The target was a carrier domain-containing protein from Streptomyces.

Target sequence: MTENTAVDTAAGTAAPHSIEAIVATLEDAIAVDRPRRDLRLTDSISQDIRLDSLALLEVLTRVEEEFGIELIDTPETYTAGTVGDLAAVIQSKVAATGADTGQAV

Starting nanobody, numbered sequentially along the chain: QVQLQESGGGLVQAGGSLRLSCAASGSISSFKVNGWYRQAPGKEREQVAGITRTGVLMYADSVKGRFTISRDNDTVYLQMNSLKPEDTAVYYCAAVFVYRGGGRTIDTYWGQGTQVTVSS

A model of the two together, with the target as the first chain:
């Protein structure tokens, strides 16, 4: 068996914890039911992306499933005005779950 | 299956208050999110307020500070204070279940709607 358990922390920093990777995940989650669009960190969730609240819940559910995190019951999710704000919330939640492999955080 | 029934709508003067109630029937009392939505003539439906199963609150910017959502096991409430003519709409209660895996992500159950009319 390899020592990859310890390297998971390093591999996590290479992809799923970067803001760019999180934005790409958001783009993919939106694109399930809508034409794909590139997101800028400054895009307003309500005014530029214009997801209604049910579409937003669907997108959040997909992100929760992708990263194994809780967003819908996180108050900061709903104070995020821009893509960048939301990505930071997601990044924080992903970091808090760490290597959710049963290892100590 | 879940059935939702709204009550408490009506005609009110600007500056007045109304309290909407949404009673759920059936055996399911746990939703991921309960919410109130509204649709005015010629406008898209919009979320007014939401409350998660654990109590996290959501409000549209246009109603913050004036409306309060709350919930007990079987009833969701919307207290509407300082009402304005622009709040005139049909108000719908919604209950959202979240599925993980299996292809679907959410199911939404809707009430029939209750009219709120705010006169100037």
């Amino acid at each position: 068996m390899t020592e990859n358990t310890a390297v998971d922390t390093a591999a996590g920093t290479a992809a799923p914890h970067s803001i760019e990777a999180i934005v790409a995940t958001l783009e993919d989650a939106i694109a399930v039911d809508r034409p794909r669009r590139d997101l800028r960190l400054t895009d307003s969730i309500s005014q530029d992306i214009r997801l209604d609240s049910l579409a937003l819940l669907e997108v959040l559910t997909r992100v929760e499933e992708e990263f194994g995190i809780e967003l819908i019951d996180t108050p900061e999710t709903y104070t995020a005005g821009t893509v960048g704000d939301l990505a930071a919330v997601i990044q924080s939640k992903v970091a808090a779950t760490g290597a959710d492999t049963g290892q100590a955080v | 299956q879940v059935q939702l029934q709204e009550s408490g709508g009506g005609l009110v003067q600007a500056g007045g208050s109304l309290r909407l109630s949404c009673a759920a029937s059936g055996s399911i009392s746990s939703f991921k999110v309960n919410g109130w939505y509204r649709q005015a003539p010629g406008k898209e439906r919009e979320q007014v307020a939401g409350i998660t199963r654990t109590g996290v609150l959501m409000y549209a910017d246009s109603v913050k500070g004036r409306f309060t959502i709350s919930r007990d096991n079987d009833t969701v409430y919307l207290q509407m204070n300082s009402l304005k003519p622009e709040d005139t709409a049909v108000y719908y209660c919604a209950a959202v279940f979240v599925y993980r895996g299996g292809g679907r992500t959410i199911d939404t159950y809707w009430g029939q709607g209750t009219q709120v009319t705010v006169s100037s």

All structures and effects on binding described here were computed, not measured.

## Candidate 1

With T52→R/V98→L/T108→F in place, predicted binding fell sharply. The binder's T52 had hydrogen-bonded to target D73 and packed against I72, while V98 and T108 had rested on target T61 and L54. All three replacements were bulkier and may have crowded the interface, but no reliable pose emerged to show it.

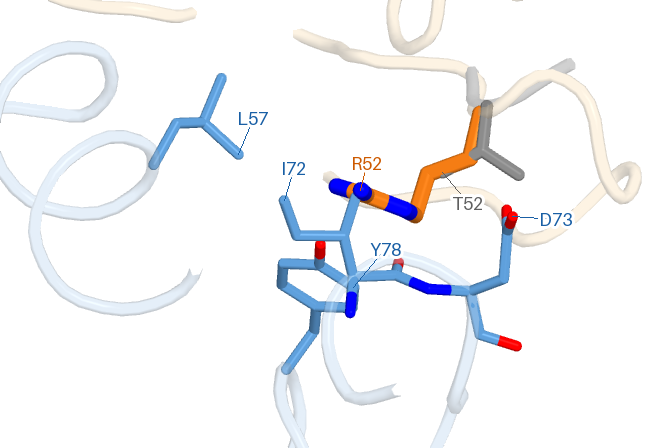
T52→R overlaid on the earlier pose near target I72 and D73, with the old side chain gray, the new one orange and target residues blue. Throughout, dashed lines are the polar contacts of just the one model drawn; the text goes by what most predictions agree on, which may be fewer bonds.

## Candidate 2

Predicted affinity after M58→Q/Y99→Q/T108→K was greatly reduced, and the binder could not be placed with confidence. Its M58 had lain against target Y78 and its T108 against L54, while Y99 only grazed T61. Polar or charged groups plausibly suited those hydrophobic contacts poorly.

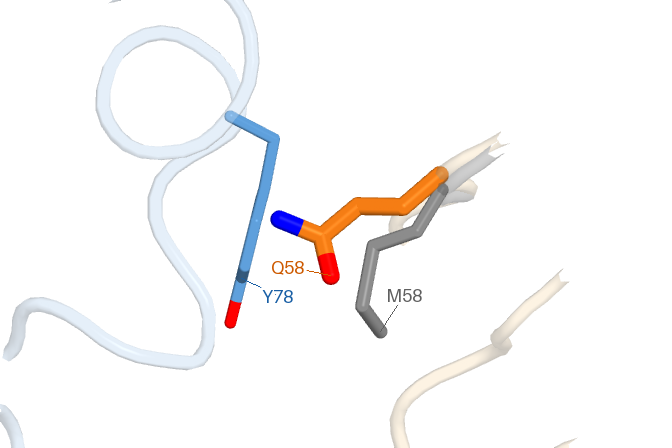
M58→Q overlaid on the earlier pose beside target Y78.

## Candidate 3

With V56→H/T108→L, modelled binding weakened severely, again without a dependable pose. The binder's V56 had nestled against target D73, P75 and Y78, where histidine may have been too large. Leucine seemed a natural partner for target L54, but its effect could not be separated from the histidine's.

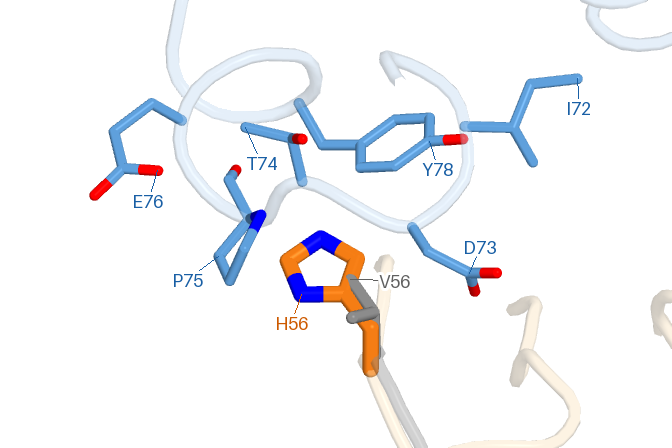
V56→H overlaid on the earlier pose near target D73, P75 and Y78.

## Candidate 4

V33→S/R100→Q/I106→M yielded a binder expected to grip the target far less firmly than the running best. The original residues had supplied, respectively, packing on target L57, a salt bridge to E64, and packing on L54 and E58. With no credible pose, the culprit remained unclear.

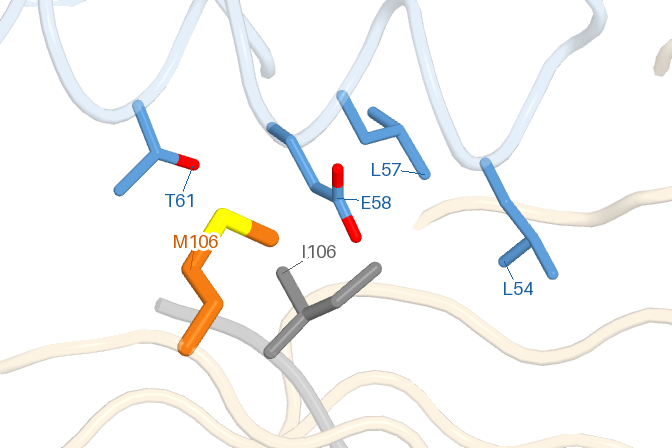
I106→M with target L54, L57, E58 and T61.

## Candidate 5

T52→F/T54→V/R104→Y presumably made the binder superior to the running best, and was carried forward. Both threonines had hydrogen-bonded to target D73. In a shifted pose, the binder's F52 lay against target S53, L56 and Y78, and V54 against D73 and Y78. Position 104, previously without a steady partner, now set a tyrosine against target T61, E64 and E65, with a backbone hydrogen bond to E65.

The shift cost the binder's K32 its salt bridge to target E70 and Y37 its hydrogen bond to S53, while Q47 gained one to the S53 backbone. Burying more nonpolar surface probably outweighed the lost polar contacts, though no single mutation could be credited.

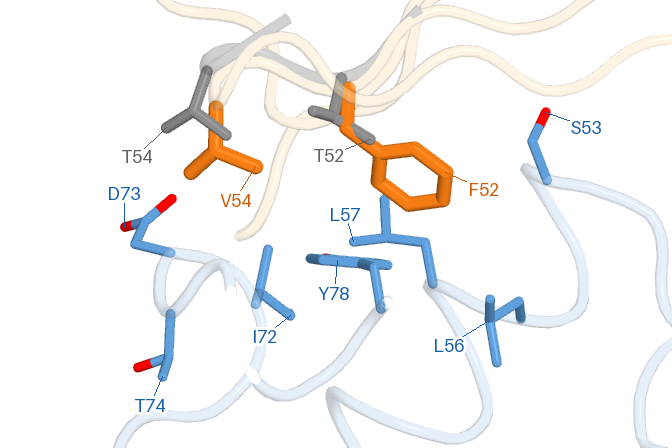
T52→F and T54→V near target L56, D73 and Y78, with the old binder overlaid on the new pose.

## Candidate 6

The predicted effect of S30→R/N34→T/R100→Y was an improvement, and this became the running best. The contacts did not explain it. Binder positions 30 and 34 had no steady partner before or after, Y100 merely brushed target E64 where arginine had formed a salt bridge, and Y104 also slipped off E64. That salt bridge was apparently dispensable here.

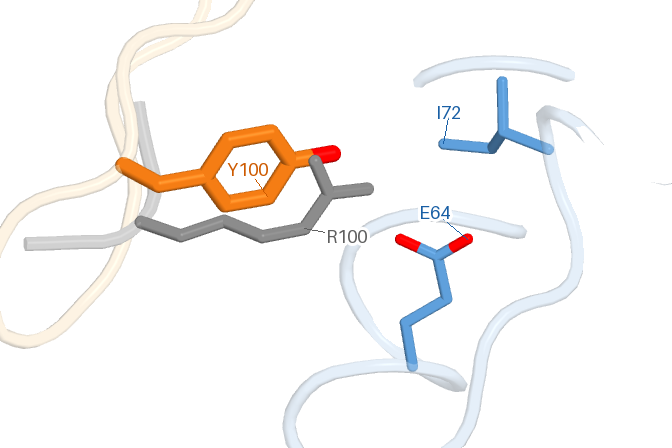
R100→Y with target E64 and I72.

## Candidate 7

With G50→Y/V54→A/G103→R in place, computed binding dropped steeply. The binder's Y50 pressed on target S53, which glycine had scarcely reached, A54 traded target Y78 for P75, and R103 found no steady partner. Although Y100 gained a hydrogen bond to target E64, F52 lost L56 and M58 lost D52 and S53, suggesting that the new ring disturbed its neighbours.

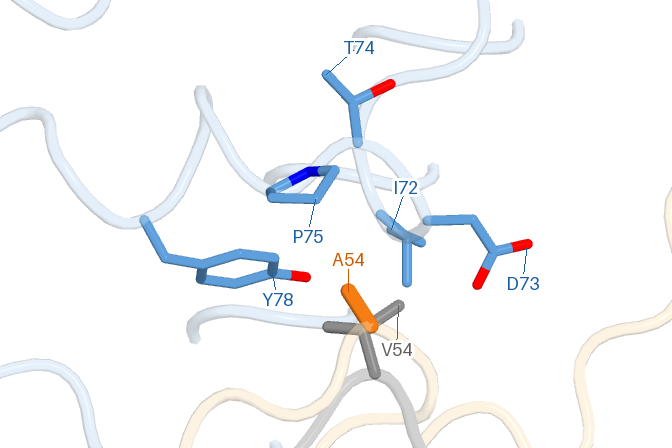
V54→A with target D73, P75 and Y78.

## Candidate 8

Modelled affinity after M58→F/V98→I/Y104→F was reduced. The binder's F58 still met target D52 and S53, and F104 still met T61, R62 and E65. I98 packed more fully on target L57 and T61 than valine had, while I106 lost T61. These modest changes offered no clear explanation.

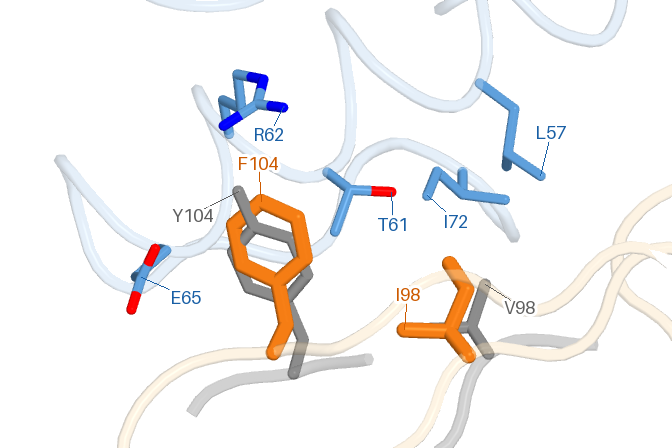
Y104→F and V98→I with target L57, T61, R62 and E65.

## Candidate 9

With G50→R/F52→L/V96→Q, predicted binding weakened drastically and no trustworthy pose remained. The mutations put a long, charged side chain where glycine had skimmed target S53, removed the ring lying on L56 and Y78, and made the binder's contact with L54 and L57 polar. Any of these could have spoiled the hydrophobic fit.

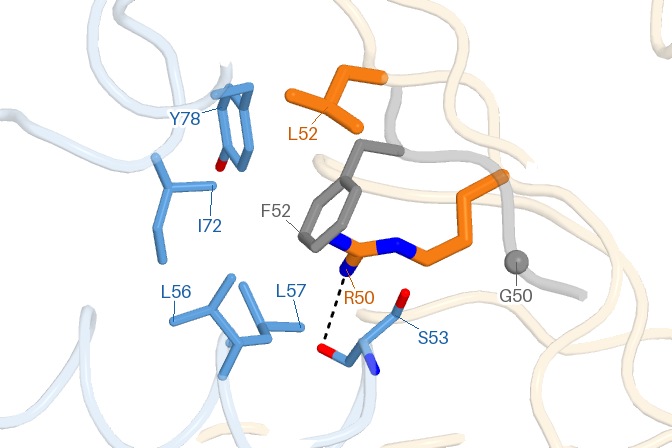
F52→L and G50→R near target S53, L56 and Y78.

## Candidate 10

K32→R/M58→L/V98→Y gave a binder predicted to hold the target much less firmly than the running best. Its R32 kept the salt bridge to target D73 but lost I72, and L58 kept S53 but lost D52. Y98 grazed target E64 instead of L57 and T61. Keeping the charge pair was not enough, perhaps because the surrounding packing thinned.

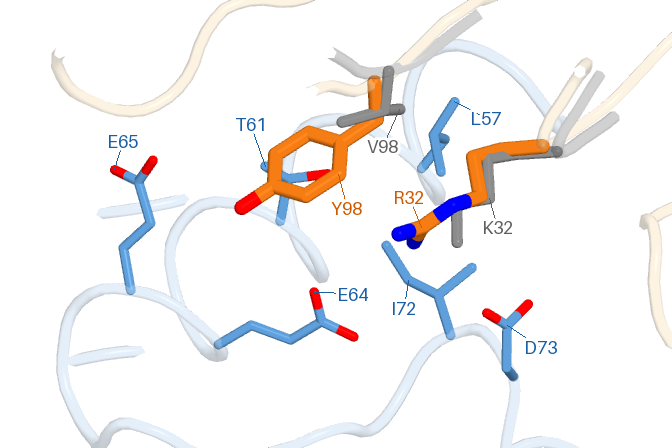
K32→R and V98→Y with target L57, E64, I72 and D73.

## Candidate 11

G50→L/F52→Q presumably left the binder far inferior to the running best, and its pose became uncertain. Glutamine was a poor chemical substitute for the ring that had covered target L56 and Y78, and leucine may have crowded S53. As with tyrosine and arginine, a side chain at binder position 50 accompanied a large loss.

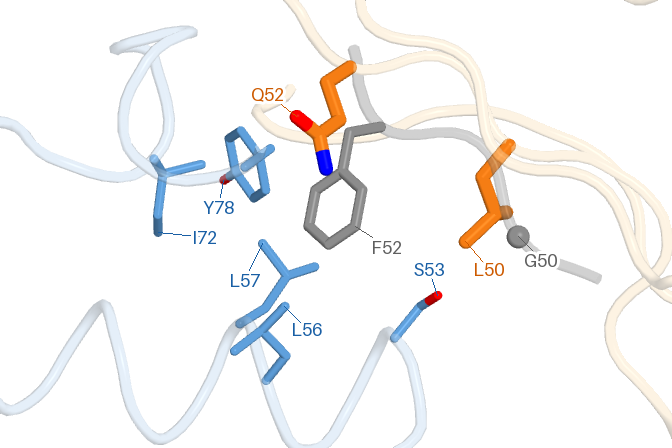
F52→Q and G50→L near target S53, L56 and Y78.

## Candidate 12

The computed effect of V33→L/L57→T was an improvement, and both mutations were kept. The binder's V33 had only brushed target S53 and L57, whereas leucine packed against both and reached L54. Binder position 57 had no steady contact either way, so better filling at 33 was the likelier cause. Elsewhere, F52 gained target L57 as K32 lost it, V54 gained P75, and Y100 hydrogen-bonded to E64.

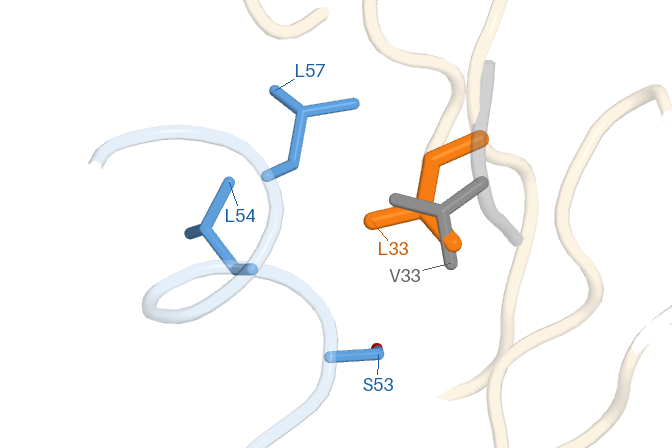
V33→L with target S53, L54 and L57.

## Candidate 13

With F52→Q/V96→L in place, expected binding plunged, leaving no reliable pose. The binder's F52 had spanned target S53, L56, L57 and Y78, and V96 had sat on L54 and L57. Glutamine at 52 had now accompanied this result with different partners, pointing toward loss of the ring, though L96 may also have fitted badly.

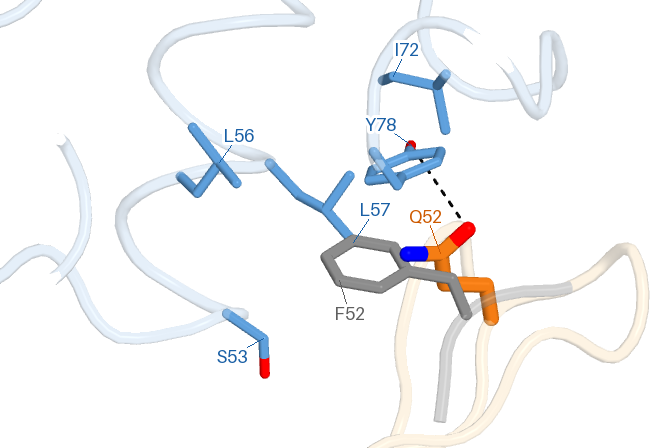
F52→Q with target S53, L56, L57 and Y78.

## Candidate 14

Predicted affinity after K32→Y/L33→V/M58→H was much reduced. The binder's Y32 packed on target L57 and I72 but could not replace the salt bridge to D73. V33 retained only target L57, and H58 skimmed D52 and S53 where methionine had packed. Y104 also lost its hydrogen bond to target R62. Scattered new contacts apparently did not compensate.

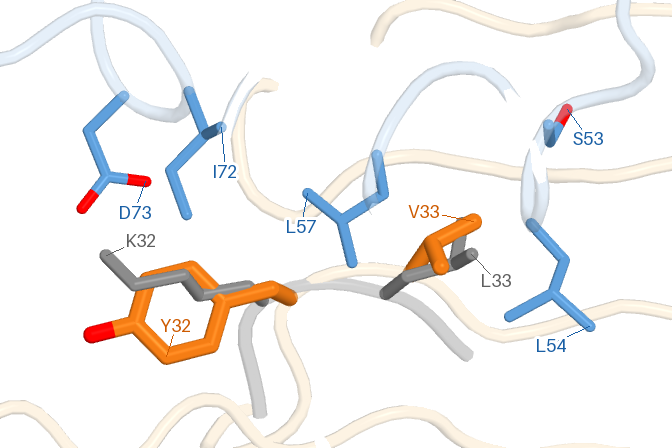
K32→Y and L33→V with target S53, L54, L57, I72 and D73.

## Candidate 15

With L33→A/Y100→T/I106→L, modelled binding weakened. The binder's A33 kept target L57 but lost S53 and L54, T100 gave up the hydrogen bond to E64, and L106 exchanged T61 for L57 while keeping E58. The shorter side chains at 33 and 100 probably left the surface less well covered.

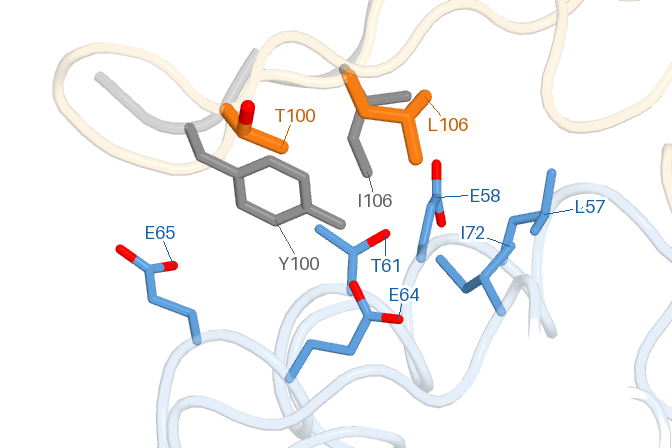
I106→L and Y100→T with target L57, E58, T61 and E64.

## Candidate 16

L33→I/F52→I/G103→S produced a binder expected to grip far less firmly than the running best. Its I33 missed target L54, and I52 retained only Y78 of the ring's partners. S103, like glycine, hardly touched target E65, while Y104 shifted from R62 toward E64. Hydrophobicity alone seemed insufficient, as the β-branched side chains lacked the reach of those they replaced.

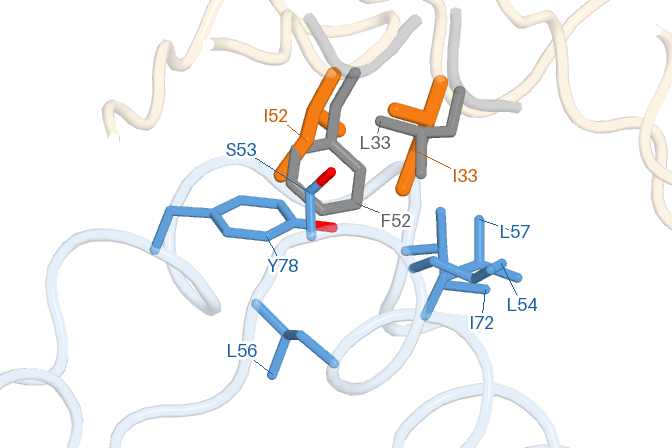
F52→I and L33→I with target S53, L54, L56, L57 and Y78.

## What the predictions favored

Candidate 12 was the best overall, with a confidently modelled interface and far better predicted binding than the start. It carried S30→R/V33→L/N34→T/T52→F/T54→V/L57→T/R100→Y/R104→Y.

Final sequence: QVQLQESGGGLVQAGGSLRLSCAASGSISRFKLTGWYRQAPGKEREQVAGIFRVGVTMYADSVKGRFTISRDNDTVYLQMNSLKPEDTAVYYCAAVFVYYGGGYTIDTYWGQGTQVTVSS

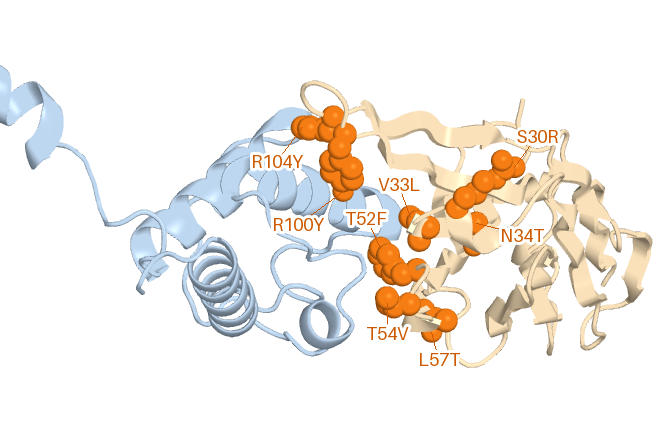
The final complex, with the target pale blue, the binder pale orange and side chains differing from the start as orange spheres.

The predictions favored close hydrophobic coverage of target L54, L56, L57 and Y78. The binder supplied it with an aromatic ring at 52, leucine at 33 and compact valines at 54, 56 and 96. Alongside, Q47 and M58 held target D52 and S53, while Y104 and I106 covered the helix from E58 to E65. Polar contacts completed the interface, with binder K32 and R53 pairing with target D73, and Y100 and Y104 hydrogen-bonding to E64 and R62.

The predictions argued against adding a side chain at binder position 50, replacing F52 with an aliphatic or polar residue, and shortening or β-branching L33. Candidates that altered M58, V96, V98 or T108 also fared worse. Because mutations always came in groups, these preferences remained inferences about each position.